The starting design was a 92-residue minibinder that rested two helices and its C-terminal tail against the target, a MaoC-like domain-containing protein from Actinomycetota. All structures and binding effects here were computed and would need experimental confirmation.

Target sequence: MTNQIDGIDDLEGRVGQHLGYSDWHTITPEQVQKFAEATGDFQWIHLDEERAKSGPFGTTIAHGYLTLSLAPMCMAEAFVIAGDVKMGVNYGANKLRFTAPVPVGANVRMGATLKEVSRFDGGAQYTAELVFEIEGSERPACVAECIYRAYT

Starting design: GNLGFAALNDPEFWKKFKKFVKKLLKKYGDDSEKIAEEILEYLEENLDIPEEYAEKIERFIKRYAKKKYFYTDLAFGLFYGYDFDDEDYFDR

The two are predicted to dock like this:
Amino acid sequence: MTNQIDGIDDLEGRVGQHLGYSDWHTITPEQVQKFAEATGDFQWIHLDEERAKSGPFGTTIAHGYLTLSLAPMCMAEAFVIAGDVKMGVNYGANKLRFTAPVPVGANVRMGATLKEVSRFDGGAQYTAELVFEIEGSERPACVAECIYRAYT
Amino acid sequence: GNLGFAALNDPEFWKKFKKFVKKLLKKYGDDSEKIAEEILEYLEENLDIPEEYAEKIERFIKRYAKKKYFYTDLAFGLFYGYDFDDEDYFDR
Repeated sequence: MTNQIDGIDDLEGRVGQHLGYSDWHTITPEQVQKFAEATGDFQWIHLDEERAKSGPFGTTIAHGYLTLSLAPMCMAEAFVIAGDVKMGVNYGANKLRFTAPVPVGANVRMGATLKEVSRFDGGAQYTAELVFEIEGSERPACVAECIYRAYT
Repeated sequence: GNLGFAALNDPEFWKKFKKFVKKLLKKYGDDSEKIAEEILEYLEENLDIPEEYAEKIERFIKRYAKKKYFYTDLAFGLFYGYDFDDEDYFDR
């Protein structure tokens, strides 16, 4: 269920609140292969199932940056800023930690918590803590504090 | 590169290390001091771990050897050079 936020005034009132979860998404071998091709990161821990069986994680794992790159899709599933907001932009990040391996074939979802909102002429900048979860694991895959801009 | 961690790119190292750690946990159970001693000795024989980093690993093992995610956290931390002193994270 996608949470609706009715403009910047509503957004400001939600500082400190959890904004919702994305759906669960399976990380597929094809997805990991495409990410390797797009970025040039072909390390064996992501792609070589035979070596990975004996490796540190017992299976191939997704690139950490692949998990983070799901954020735009996952945010759209978790919440939408409606009302007078016309456009949202990925602006940056304050911090990012890859905190557990994501086995290829695992299901991942993202939760978001609103940390800060700052108005400017023409919109607002907000900071959200994004926590990517692995289904069946108590350890998050990735924790990031990301910065977005909403324009009116 | 870090030449002291070349073995970490060798799947045979990980196969042997995982088996070794599993045997220690079965053999020594609650004796996290002995588990830490044995794991550090193994790592020192197979890797060129800086002394300061070895001290962090020792504290981690003593605190977390009985936790559900111990081996996964140890492997993750070793492979990526993670800060083993991050108690707020590992206490989860």

In binder helix 1, P11 lay against target W44 and R51, and W14 against target G55 and P56. Helix 4 placed F76 among target F57 and F98 through P101, and F79 beside target I45, P56 and F57. Binder Y69 and the end of the tail met the target's E138–P140 loop, while binder D73 and D86 formed salt bridges with target R139 and R97, respectively.

## Variant 1: N9L, W14S

Given N9L and W14S, the variant was expected to fall short of the starting design in binding. Binder N9 had only grazed target Q43 and W44, whereas W14 had covered target G55 and P56. The variant could not be placed reliably. Losing the broad indole ring was a plausible cause, though the swaps were not tested separately.

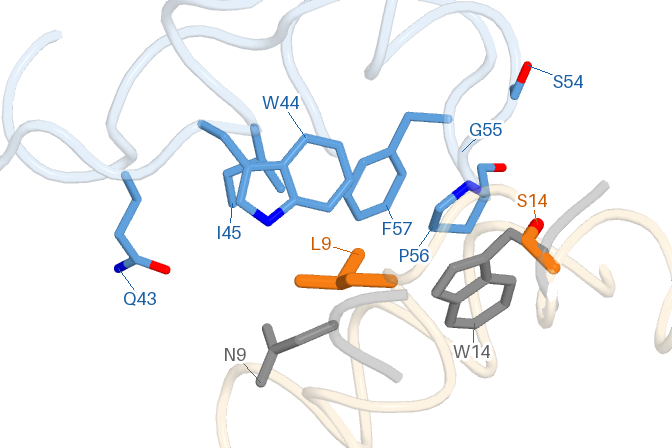
N9L and W14S near target W44, G55 and P56, with old side chains gray, new ones orange and target residues blue. Each close-up shows one of several predicted models, with close polar atoms joined by dashes; the text follows the consensus of the predictions, so the two can differ.

## Variant 2: F76Y, R92F

The F76Y, R92F mutant was predicted to bind far more avidly than the starting design. Binder Y76 kept the same neighbors as phenylalanine. Binder R92 had held its positive charge near target R139, whereas F92 nestled against target T99, R139, P140 and V143. Trading repulsion for packing probably helped, and both swaps entered the running best.

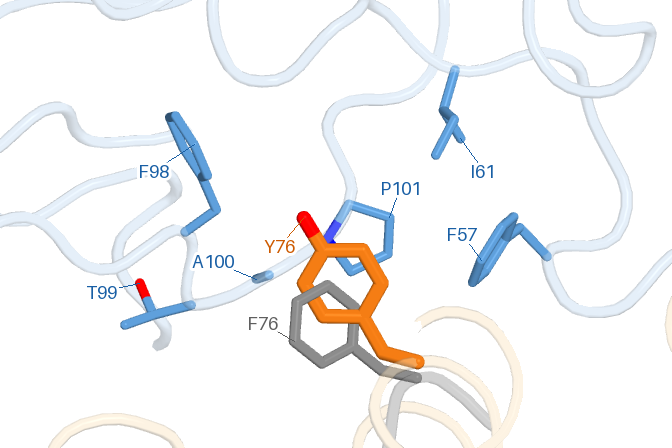
F76Y among target F57, I61 and F98 through P101.

## Variant 3: N9D, Y69D, Y76F, F92R

Checked in silico, N9D, Y69D, Y76F and F92R together looked like a downgrade from the running best. Binder D9 gained a hydrogen bond to target W44, but D69 lost tyrosine's hold on target E138 and R139, and R92 no longer lay against target T99 or R139. The losses apparently outweighed the gain.

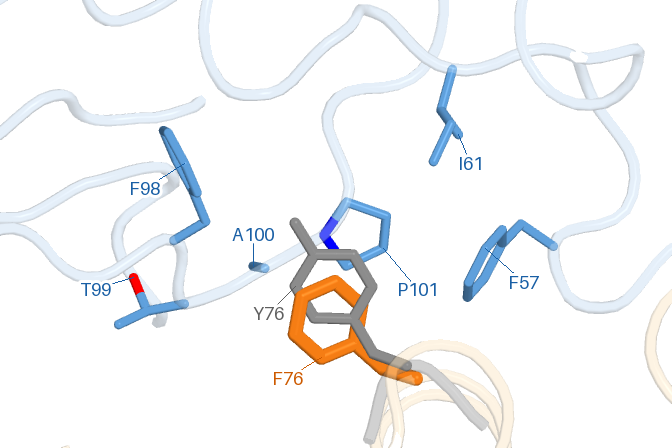
Y76F beside target F57, F98 and P101.

## Variant 4: K23Y, K34E, F79L, D88E

The takeaway for K23Y, K34E, F79L and D88E was that predicted binding deteriorated. Binder positions 23 and 34 had no lasting target contact before or after. Binder L79 lost the patch around target I45 and F57, and E88 lost the salt bridges to target K95 and R97. Preserving hydrophobicity or charge seemed insufficient when shape changed.

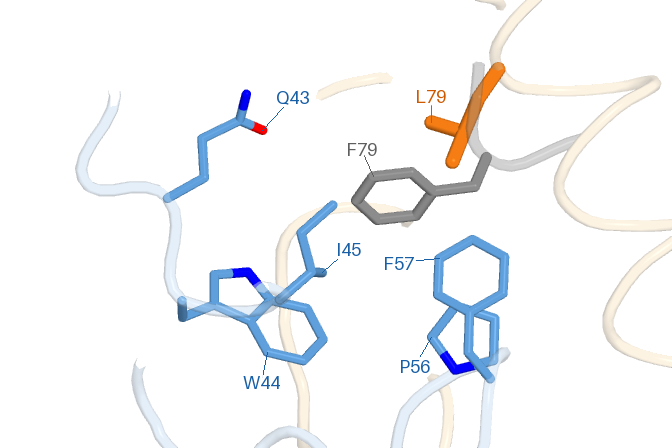
F79L near target W44, I45, P56 and F57.

## Variant 5: A75M, Y89L

When A75M and Y89L were introduced into the running best, modelled binding improved. Binder A75 had scarcely reached target P56, but the longer methionine settled against it, plausibly filling a gap. Binder L89 kept tyrosine's contact with target R97 and added a backbone hydrogen bond to target R139. Binder K18 also engaged target G55 and P56. Both swaps were carried forward.

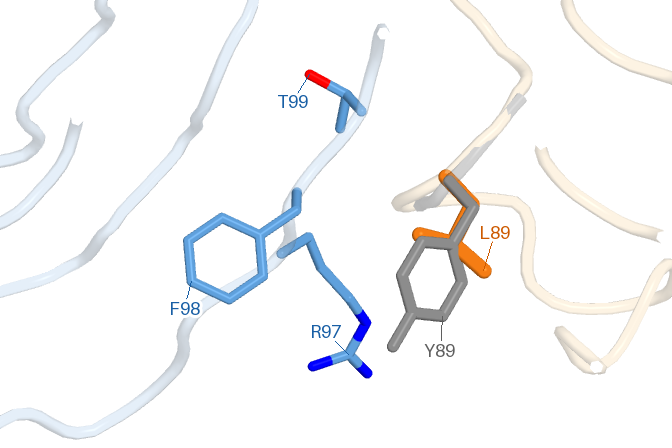
Y89L beside target R97, F98 and T99.

## Variant 6: Y69N, F90Q

Given Y69N and F90Q, binding was expected to fall far short of the running best. Binder Y69 had leaned on target E138 and R139 and hydrogen-bonded to the E138 backbone, while binder F90 had made a backbone hydrogen bond to R139. Neither replacement kept steady contact, suggesting that the rings helped seat these binder loops.

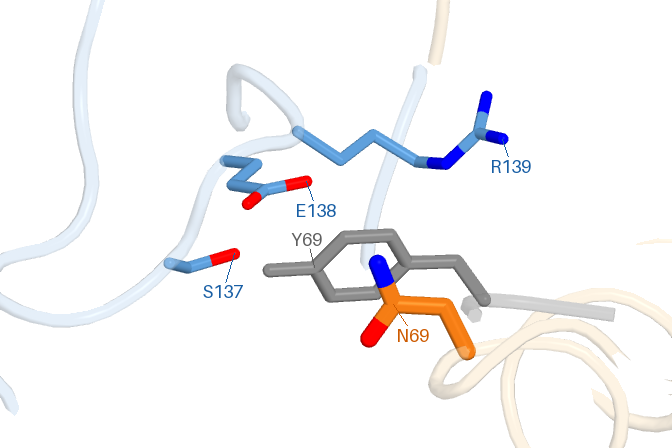
Y69N near target S137, E138 and R139.

## Variant 7: W14M, M75V

The W14M, M75V mutant was predicted to bind far less avidly than the running best. Both new side chains still touched target P56, but binder residues 14 and 18 lost their contacts with target G55. Glycine leaves its backbone exposed, and a flat indole probably covered that surface better than methionine could.

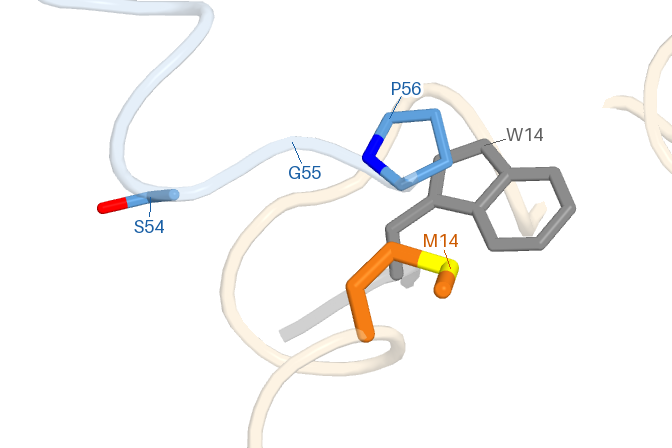
W14M beside target S54, G55 and P56.

## Variant 8: L89E, F92Q

In silico, L89E with F92Q looked like a large downgrade. Binder residue 89 let go of target R97 and R139, and residue 92 left the patch around target P140 and V143. Although glutamate might have paired with an arginine, it formed no steady contact. The tail appeared to depend on nonpolar packing.

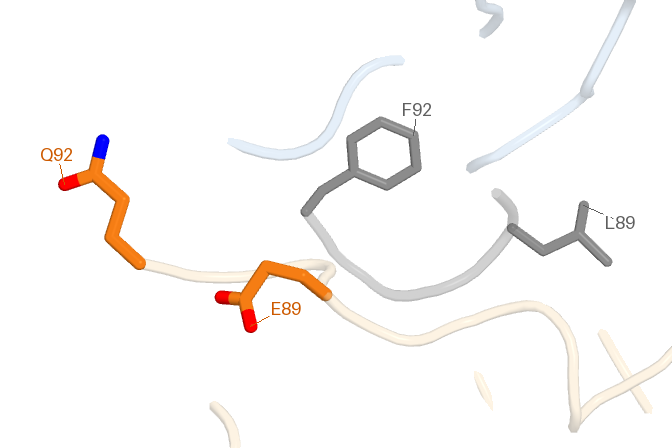
L89E and F92Q, with the old binder laid onto the new pose and no target residue near enough to draw.

## Variant 9: W14H, Y69D, Y76F, F92R

For W14H, Y69D, Y76F and F92R, the computed result was that binding deteriorated sharply. Binder H14 and F76 retained their predecessors' partners, but D69 put a negative charge near target E138. Binder R92 found a salt bridge with target E129 while giving up target T99 and R139. Repulsion and lost packing likely cost more than that bridge returned.

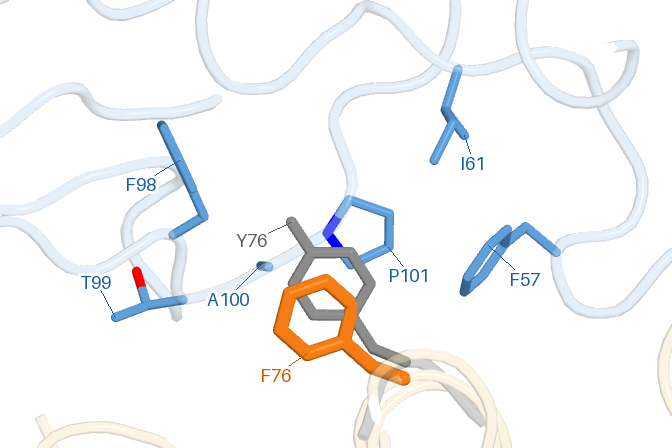
Y76F with target F57, I61 and F98 through P101.

## Variant 10: N9D, Y69D, L89Y, F92R

When N9D, Y69D, L89Y and F92R were introduced, predicted binding was greatly weakened. Binder D9 hydrogen-bonded to target W44, and binder Y89 to the backbone of target T99. However, binder D69 again faced target E138, R92 merely brushed the target, and D88 lost its salt bridges. The new hydrogen bonds apparently could not compensate.

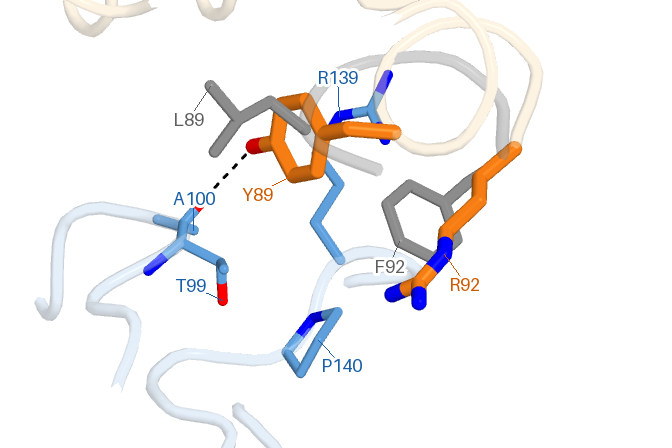
L89Y and F92R near target T99, R139 and P140, with the old binder laid onto the new pose.

## Variant 11: P11L, D73E, Y76F, F79N

Given P11L, D73E, Y76F and F79N, the variant was expected to bind far more weakly than the running best. No dependable pose emerged, so new contacts could not explain the result. Placing polar asparagine where binder F79 had met target I45 and F57 was one suspect. Disturbing binder D73's salt bridge to target R139 was another.

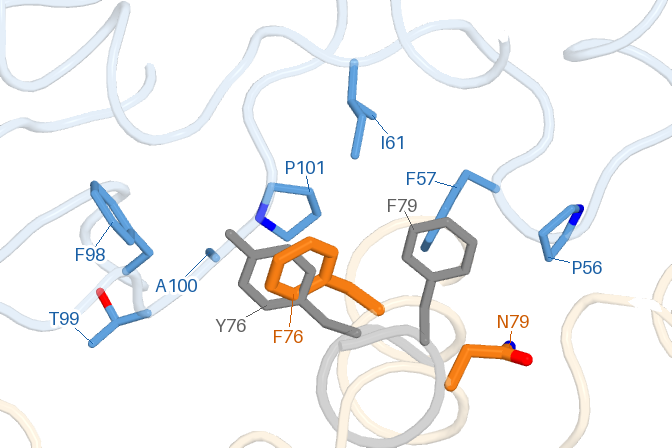
Y76F and F79N near target P56, F57 and F98.

## Variant 12: F79R, F92R

The F79R, F92R mutant was predicted to bind much less avidly than the running best. Its position on the target was uncertain. The binder's two rings had occupied separate patches, around target F57 and P140, and charged arginines probably suited those largely nonpolar surfaces poorly.

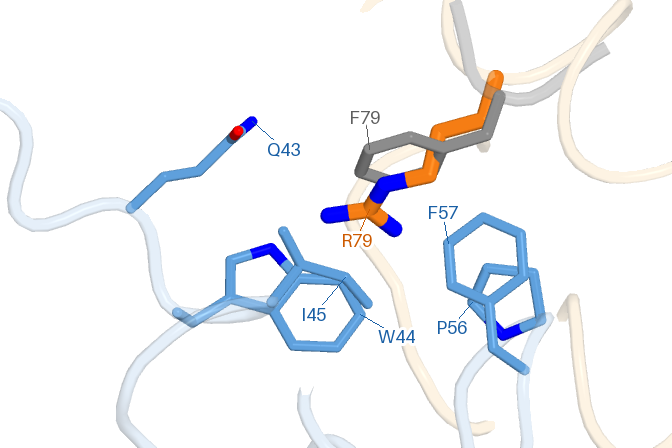
F79R near target I45, P56 and F57, with the variant laid onto the earlier design's pose.

## Variant 13: Y69W, F79W

Checked computationally, Y69W with F79W looked like a downgrade. Binder W69 still touched target R139 but lost tyrosine's packing and hydrogen bond with target E138. Binder W79 kept most of phenylalanine's neighbors, losing target Q43. Extra ring area seemed a poor substitute for a well-placed hydroxyl.

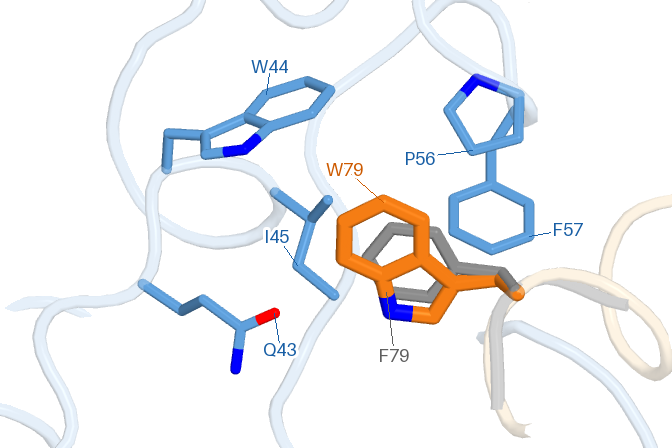
F79W beside target Q43, W44, I45, P56 and F57.

## Variant 14: W14I, D88H

The takeaway for W14I and D88H was a steep decline in predicted binding. Binder I14 still reached target G55 and P56, though binder K18 lost its hydrogen bond to G55. Binder H88 stayed against target R97 but lacked aspartate's salt bridges to target K95 and R97, suggesting that this basic pair favored an acidic partner.

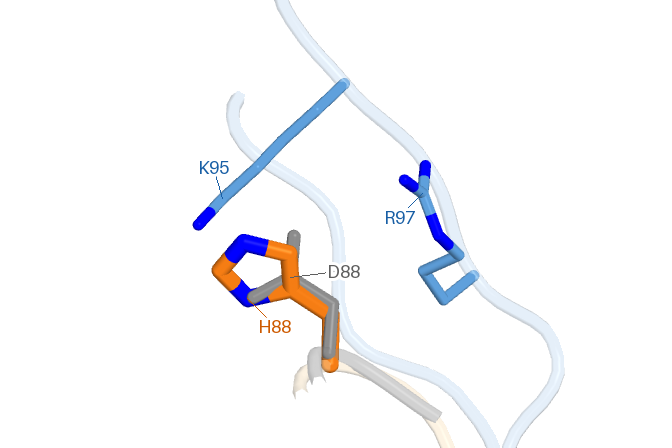
D88H beside target K95 and R97.

## Variant 15: F79M, Y80M, Y82Q, L89F

When F79M, Y80M, Y82Q and L89F were introduced into the running best, modelled binding improved. Binder M79 covered less of the target than phenylalanine but retained target I45 and F57. Binder Y80 had only skimmed the surface, whereas M80 rested on target F98. Binder Q82 preserved a hydrogen bond to that residue's backbone, and binder F89 reached both target R97 and F98. Fuller packing around F98 offered a likely explanation, and all four swaps were kept.

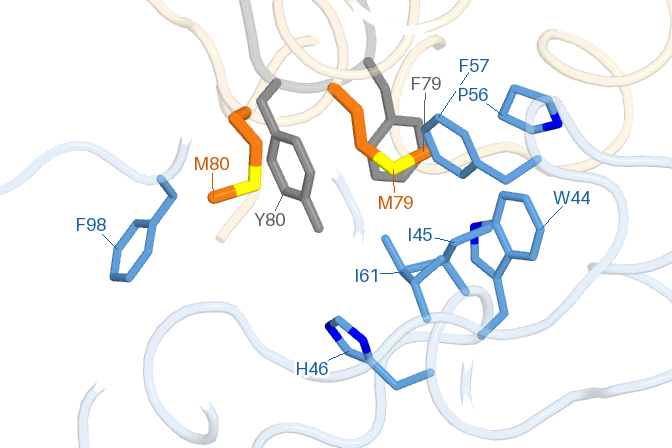
F79M and Y80M among target I45, F57, I61 and F98.

## What the predictions favored

Variant 15 was the best overall and was predicted to bind far better than the starting design. It carried A75M, F76Y, F79M, Y80M, Y82Q, Y89F and R92F.

Final design: GNLGFAALNDPEFWKKFKKFVKKLLKKYGDDSEKIAEEILEYLEENLDIPEEYAEKIERFIKRYAKKKYFYTDLMYGLMMGQDFDDEDFFDF

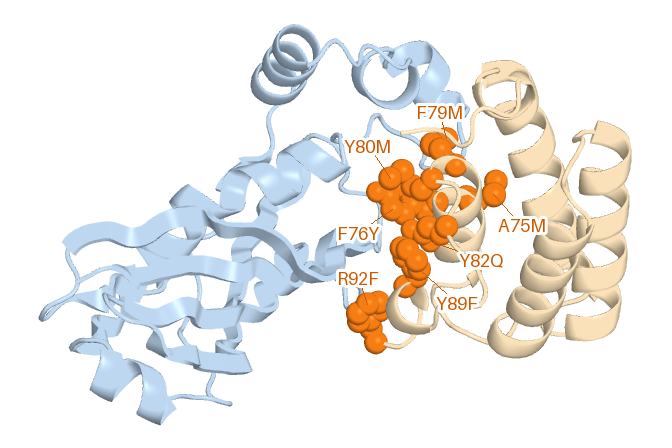
The final complex, with the target pale blue, the binder pale orange and side chains that differ from the start as orange spheres.

Because swaps always came in groups, preferences at single positions remained inferences. The predictions favored a largely nonpolar face on binder helix 4, with an aromatic ring at 76 and methionines at 75, 79 and 80, covering target I45, P56, F57 and F98 through P101. On either side, they favored binder W14 against target P56 and binder Y69 against target E138 and R139. The preferred tail had a hydrogen-bonding side chain at 82, aspartate at 88 facing target K95 and R97, leucine or phenylalanine at 89, and phenylalanine at 92.

The predictions disfavored variants that shrank binder residue 14, put acids at 69 or 89, or placed strongly polar or charged side chains at 79 or 92. Shape appeared to matter too, since variants with leucine or tryptophan at binder position 79, or glutamate at 88, fell behind despite their similar chemistry.